# A minibinder against an AraC/XylS regulator

A phenylalanine near the start of the target chain sits ringed by side chains from the first and last helices of an 81-residue minibinder. The target is an AraC/XylS family transcriptional regulator from Bacillota, possibly just one domain of it. Every structure here is predicted, and every verdict on binding is computed from those models rather than measured.

Target sequence: MRKEELFLHLLEELIRHYSDVTFLSSVPEPSDEVKMVCEFLEEHYAENVTLNDLSELTGWSKYHLLRSFTKQKGITPNSYMETIRINQAKKLLEQVVRPIDAAFQTGFSDQSHMTKFFKRQVGLTPKQYMKIFEKELHR

Starting binder: SPAELQENVEEYTALVKQLFGESGIRLSRAELRRVLQNSGGFSEELIEEILNYLYGEDPNAKFSIPEVVDKVQEFLKSLDQ

In silico complex, binder last:
Amino acid sequence: MRKEELFLHLLEELIRHYSDVTFLSSVPEPSDEVKMVCEFLEEHYAENVTLNDLSELTGWSKYHLLRSFTKQKGITPNSYMETIRINQAKKLLEQVVRPIDAAFQTGFSDQSHMTKFFKRQVGLTPKQYMKIFEKELHR
Amino acid sequence: SPAELQENVEEYTALVKQLFGESGIRLSRAELRRVLQNSGGFSEELIEEILNYLYGEDPNAKFSIPEVVDKVQEFLKSLDQ
């Protein structure tokens, strides 16, 4: 994993872990703006989506967006999008789509990046996961 | 892309410092270890190197979130040399 990706993950975990400490009230129902972000990411997960794009979508400042989304969803917008990408990659691999093709179809810049995140979330590499379904097809 | 990743790093860095810059939150070695473990992608060896970089001279040190961000970034940049 690239050092910039590691650093971004650290920043996201700091936000996730310590945002709860700074709030005194219970987590409210998701606002309309948080629902808008989730729907946008579910539709556009394979594209390059930035905090600026989401700020424009919601009319919120980047600060308010990041704080409010993380409080209501428990993860940052970027982590939410990456989770969608991995779930979509799982479906492609179950259809025995090659890992390199699954990475590009789900918006990862390269297979190595997808592999590290996929293994963290799923517990297997994309190739190992696909092989389970490949064997079923050759019975 | 590398340019898109660097842009995200810059944006999130600024927002983390804005969000927690006056929070009073300070991290011990054990607290930062937990954060690094939960972040994902950091090997245990890299985690220990980072912790030694920040806490090696004073194991009882505590750092603000902006200080942690700056020191970890400094350490990671040093690995490119």

Each mutant is built from, and compared with, the best design so far, called the template. All substitutions are in the binder.

## Helix 1 and the loop after helix 2

Binder E11 forms a salt bridge with target K62, while G40 only grazes target L6 and H9. Do E11I and G40E make the binder stick better?

Yes, predicted binding improves greatly, and this mutant becomes the template. I11 rests against target K62 and Y63. E40 lies against target H9 and H113, hydrogen bonding to both, to H9 through its own backbone. Added packing at both sites probably outweighs the lost salt bridge, though neither substitution can take the credit alone.

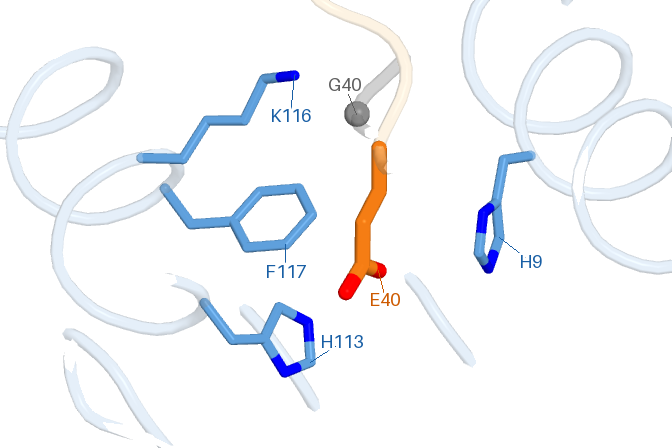
G40E beside target H9, H113, K116 and F117, with the old binder laid onto the new pose, the old side chain gray, the new one orange and target residues blue. Dashes in these pictures mark polar contacts in a single prediction; a bond that most other predictions lack is treated as absent in the text.

Binder G41 lies just within reach of target M1, L6 and K116. How would you characterise the impact of G41N on the bound state?

The modelled bound state is essentially unaltered, so the template stays. N41 settles against target M1, but a contact with the presumably mobile chain end may be worth little.

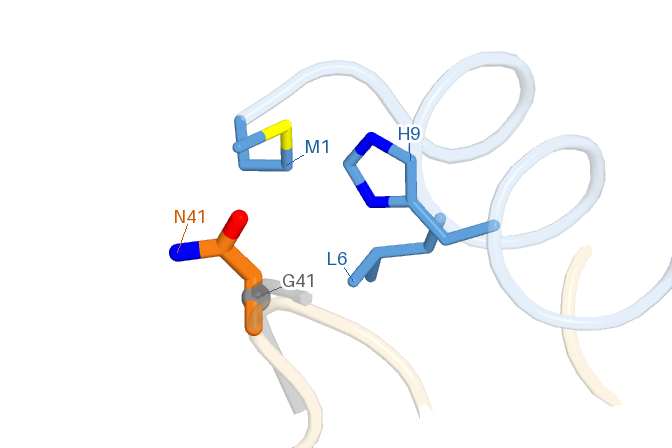
G41N near target M1, L6 and H9.

## Helices 3 and 4

Binder L46 brushes target L6, and D80 makes a salt bridge with target K3. Would you expect L46I with D80M to help the binder engage?

No, predicted engagement seems unaffected, and neither is kept. Neither I46 nor M80 holds a lasting contact with the target, which suggests that the salt bridge at the binder's tip contributes little.

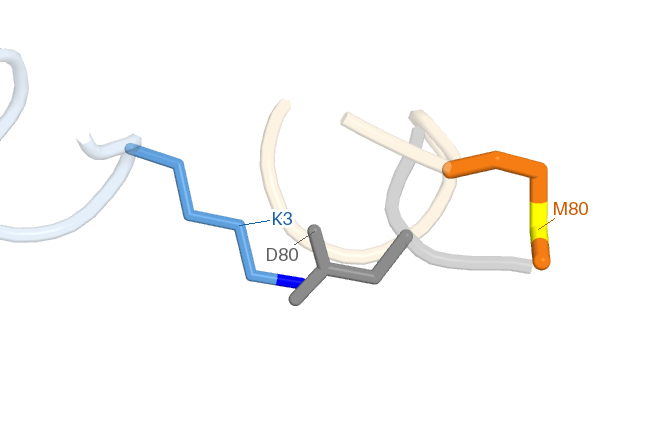
D80M near target K3.

## The hydrophobic face and the neighbouring loop

Binder L15 nestles against target L66, R67 and T70, whereas G41 makes only glancing contact. How do L15W and G41L change binding?

They erode predicted binding and are dropped. W15 additionally reaches target Y63 and K71, and L41 meets target H9, K116 and F117. However, binder L36 loses target L10, and binder N38 loses target E13 and R120. The added bulk may shift helix 2 out of place, though either substitution could be responsible.

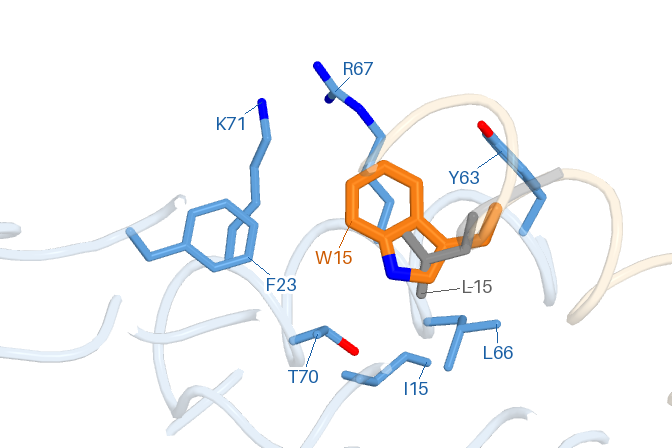
L15W among target Y63, L66, R67, T70 and K71.

Binder S39 makes a backbone hydrogen bond to target K116, and L15 covers target L66, R67 and T70. Does the binder hold on better with L15D and S39L?

No, predicted binding is far worse, and the template stands. D15 touches target L66 and hydrogen bonds to T70, but loses R67. L39 keeps the backbone bond and adds target H9, L10 and E13, while binder V35, L36 and N38 each shed contact. Partly burying a charge at position 15 and crowding the loop are both plausible costs.

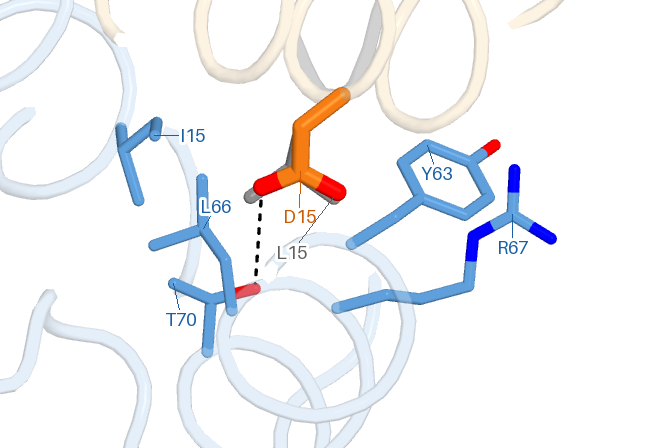
L15D beside target L66, R67 and T70.

Binder V16 sits against target L11 and I15, and I65 against target Y18. What do V16Y and I65W do to the bound state?

The modelled bound state is strongly destabilised, so both are discarded. Y16 touches target L11 and L14 but not I15, and W65 spreads over target L14, H17 and Y18. Binder L27, L36 and V72 lose their respective contacts with target Y18, L10 and F7. This closely fitted surface seems to lack room for both large rings.

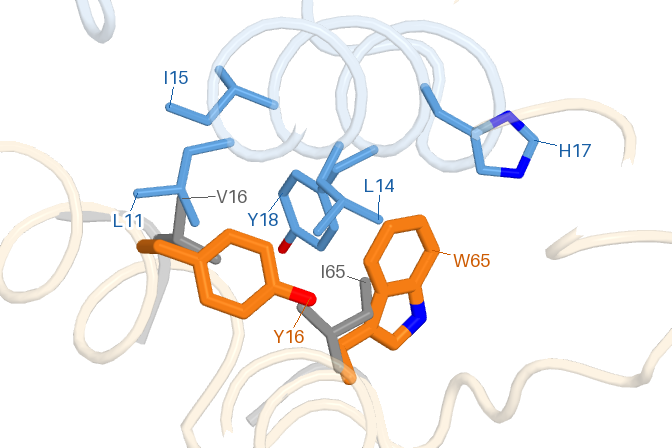
V16Y and I65W against target L11, L14, I15, H17 and Y18.

Would L15H alone, replacing the leucine that lies on target L66, R67 and T70, help the binder engage?

No, it is expected to hinder engagement, and leucine stays. H15 keeps the same neighbours and adds a hydrogen bond to target T70, while binder E7 and N8 pick up target K62. These gains apparently cannot make up for putting a polar ring in place of an aliphatic side chain. A preference for leucine's shape and nonpolar character would also fit the tryptophan and aspartate mutants.

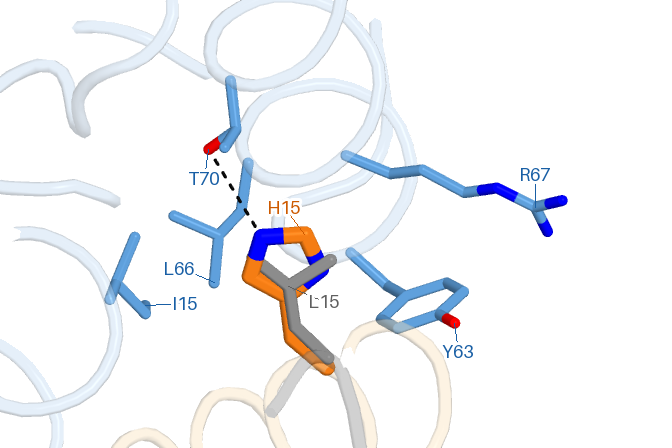
L15H beside target L66, R67 and T70.

## The rim of the interface

The binder's own K62 lies in a loop and has no persistent partner on the target. How does K62R change binding?

It leaves predicted binding as is and is not adopted. R62 likewise stays clear of the target, so the swap of one positive side chain for another probably goes unnoticed.

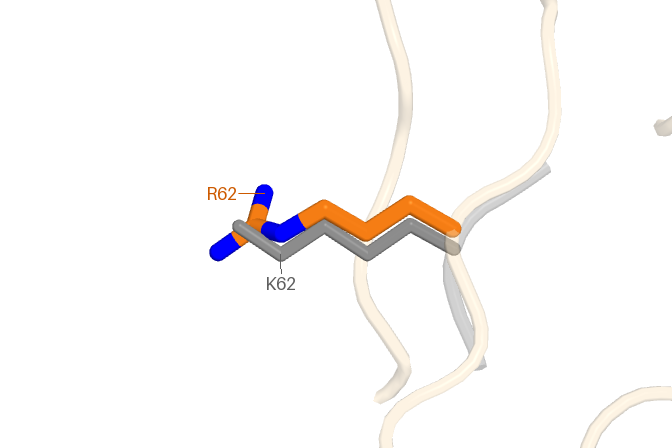
K62R in the binder, with no target residue close enough to draw.

Binder Q6 skims target E4, and N8 leans on target L8. Do Q6E and N8E make the binder stick better?

No, computed binding stays roughly where it was, and the template is unchanged. E8 still meets target L8, while E6 brings a like charge close to target E4. Water at this edge may soften the repulsion.

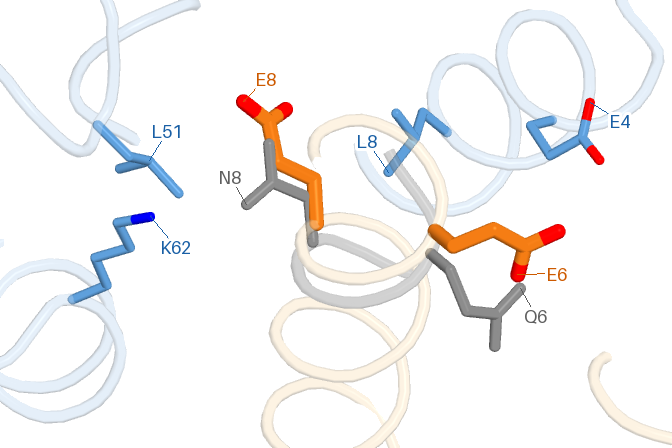
Q6E and N8E near target E4, L8, L51 and K62.

Binder R34, on helix 2, scarcely reaches target H17. How does R34H affect the bound state?

The predicted bound state is about as stable as before, so arginine remains. H34 is similarly remote from target H17, and neither side chain seems close enough to matter.

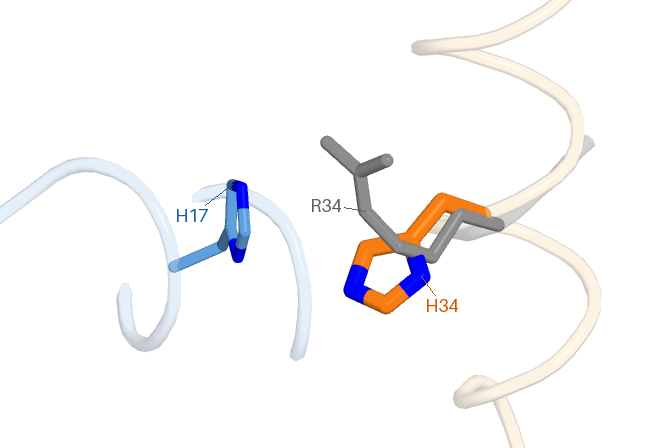
R34H near target H17.

Binder E4 forms a salt bridge with target K62, and F42 rests on target L6 and L10. Should E4F with F42Y help engagement?

No, engagement looks unaffected in the prediction, and neither is retained. F4 finds no regular partner. Y42 keeps the ring's contacts and hydrogen bonds to the backbone of target L6. Binder E7 and A14 gain target K62 and Y63, while binder L36 and V72 lose target L10 and F7, so gains and losses may cancel.

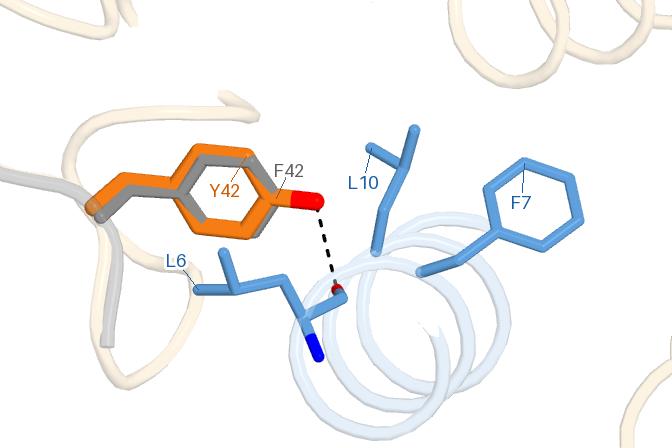
F42Y beside target L6, F7 and L10.

## Along the target's first helix

Binder Y12 fits among target L8, L11, E12 and L66 and hydrogen bonds to E12, while the backbone of S39 bonds to target K116. What do Y12S and S39T do to binding?

They weaken predicted binding and are set aside. S12 hardly reaches the target leucines and loses the bond to E12. T39 keeps its backbone bond and adds target H9 and L10, while binder V72 slips off target F7. The space left by the tyrosine ring is the likelier cause, although the pair does not isolate it.

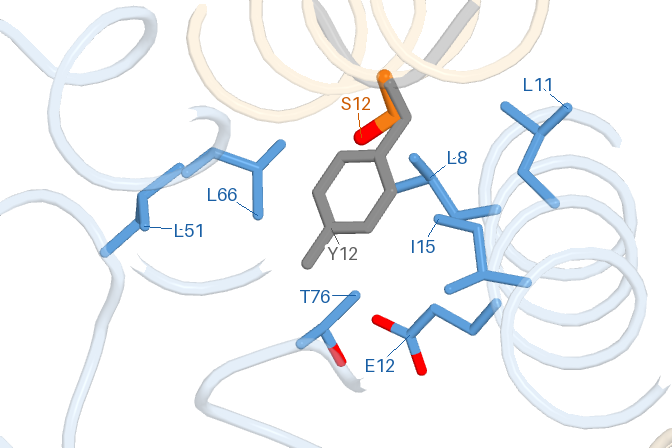
Y12S among target L8, L11, E12, I15 and L66.

Binder V35 touches target E13 and L14, and E40 lies against target H9 and H113, hydrogen bonding to each. Do V35L and E40L give a firmer hold?

Yes, they improve predicted binding, and this mutant is the new template. L35 moves onto target H17 and Y18. L40 gives up the hydrogen bond to H113, keeps its backbone bond to H9, and covers target H9, H113, K116 and F117. Binder Y12 gains target I15, though binder N38 and S39 lose their backbone bonds to target R120 and K116. Nonpolar contact with the target's rings plausibly explains the gain, but each leucine's share is unknown.

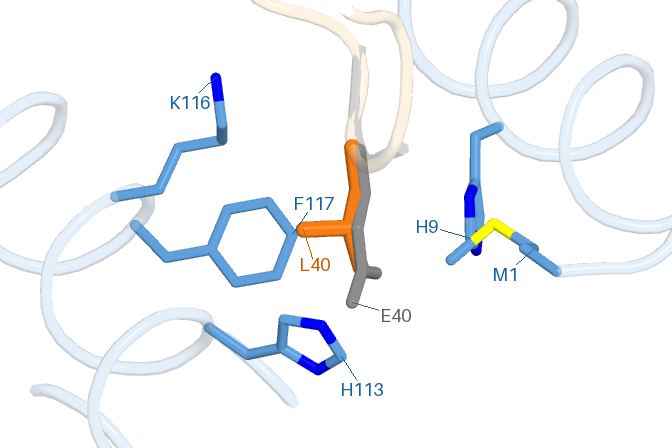
E40L beside target H9, H113, K116 and F117.

## The flanks of helices 1, 3 and 4

Binder E7 now forms a salt bridge with target K62, while L79 makes no sustained contact. What is the impact of E7Q and L79D on the bound state?

The computed bound state is much the same, and the template stays. Q7 still lies against target K62, with a hydrogen bond that may stand in for the salt bridge. D79 remains off the interface.

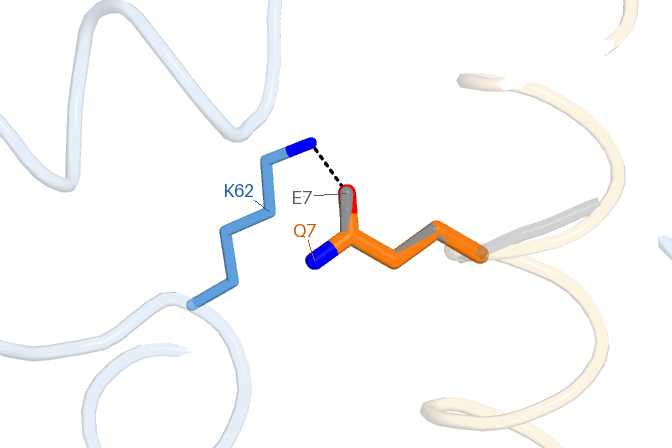
E7Q beside target K62.

Binder V9 contacts target E4, F7 and L8, and L46 brushes target L6. Would you expect V9T with L46I to aid engagement?

No, modelled engagement hardly moves, and neither is carried forward. T9 retains only target F7, I46 has no lasting partner, and binder V72 loses target F7. The contacts do not explain why these losses cost so little.

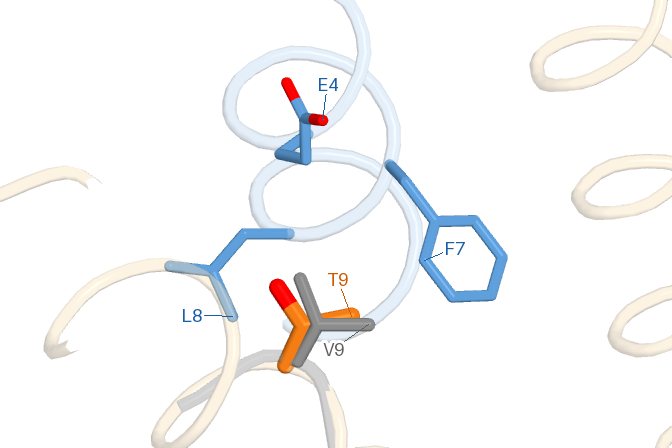
V9T near target E4, F7 and L8.

Binder I11 lies against target K62 and Y63, and K77 only grazes target K3. How do I11Q and K77W alter binding?

They erode predicted binding, so the template is kept. Q11 makes only faint contact with target Y63 and L66, and binder Y12 loses target I15. W77 gains target K3, E4 and F7. Lost hydrophobic packing at position 11 probably outweighs that gain, although the tryptophan could carry its own cost.

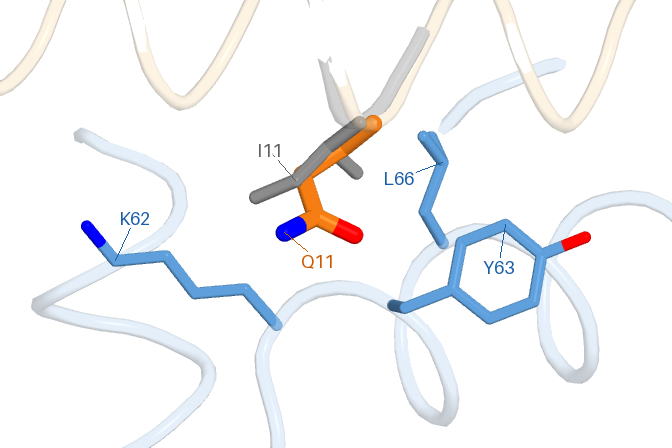
I11Q near target K62, Y63 and L66.

Binder Q18 hydrogen bonds to target R67. Does Q18E make the binder stick better?

Yes, it improves predicted binding and joins the template. E18 lies along target R67, forms salt bridges with R67 and K71, and hydrogen bonds to target Y63. Glutamate is nearly the same size as glutamine, so the benefit most likely comes from placing a negative charge beside these positive side chains.

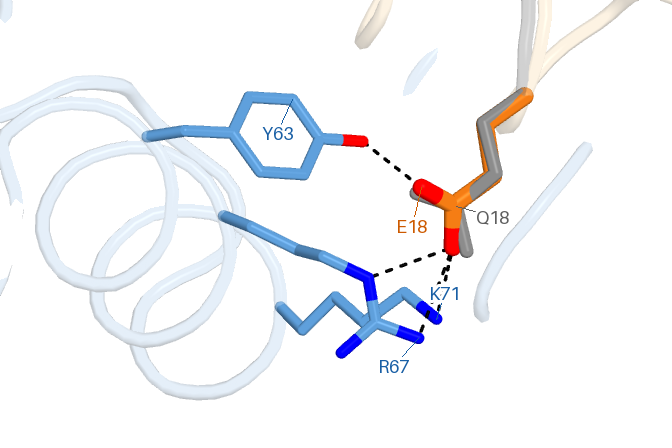
Q18E beside target Y63, R67 and K71.

Binder L5 rests on target E4 and E5, and Q73 on target F7. How would you describe the effect of L5E and Q73R on the bound state?

The modelled bound state is effectively unaltered, and neither is adopted. The new glutamate forms a salt bridge with target R2 but sits close to the target's acidic E4 and E5, so attraction and repulsion may balance. R73 preserves the contact with target F7.

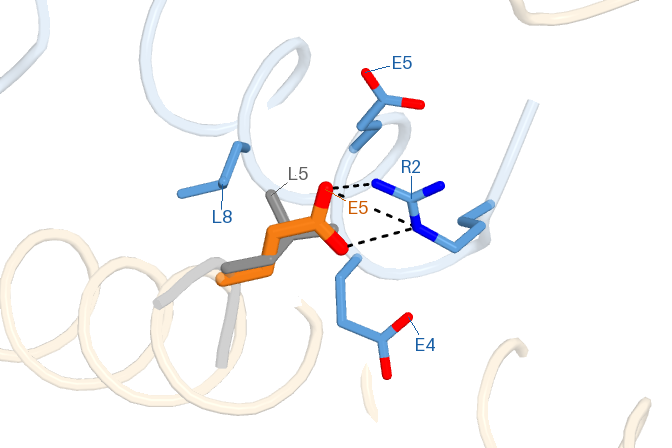
L5E near target R2, E4, E5 and L8.

## The whole interface

The best design overall is the Q18E mutant, which differs from the start by E11I, Q18E, V35L and G40L, the last by way of glutamate. It is predicted to bind far better than the starting binder, and its interface is modelled with confidence.

Final binder: SPAELQENVEIYTALVKELFGESGIRLSRAELRRLLQNSLGFSEELIEEILNYLYGEDPNAKFSIPEVVDKVQEFLKSLDQ

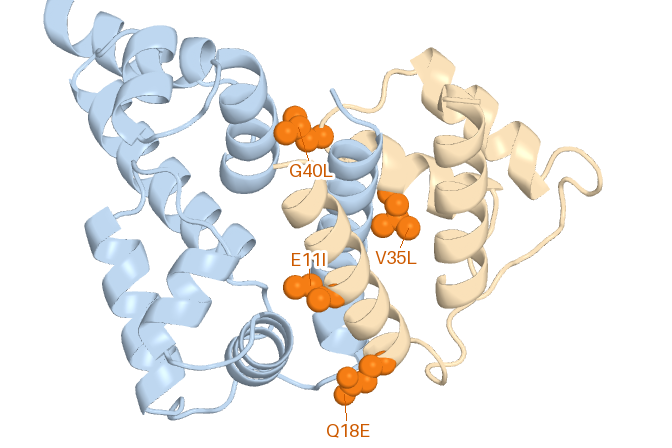
The final complex, with the target pale blue, the binder pale orange and the side chains that differ from the start as orange spheres.

What does this target want from a binder? The predictions favor a closely fitted hydrophobic face. Binder I11 and L15 supply medium-sized aliphatic side chains around target Y63 and L66, and binder Y12 sets a ring among the target's leucines while bonding to E12. Binder V16, F20 and I65 cover the target from L11 to Y18, and binder V69, V72 and L76 surround target F7, though several of these positions are never varied.

Around that face, the predictions favor leucines at binder positions 35 and 40, tested as a pair, facing target H17 and Y18 and the patch of H9, H113 and F117. They also favor glutamate at binder position 18, facing target R67 and K71, the only gain traced to a single substitution.

They disfavor histidine at binder position 15 and, on the evidence of paired substitutions, aspartate or tryptophan there, a polar residue at 11, a small one at 12, and large rings at both 16 and 65. The rim tolerates the changes tried with little predicted reward, and extra contacts from a bulky side chain appear to be a poor trade when its neighbours lose theirs.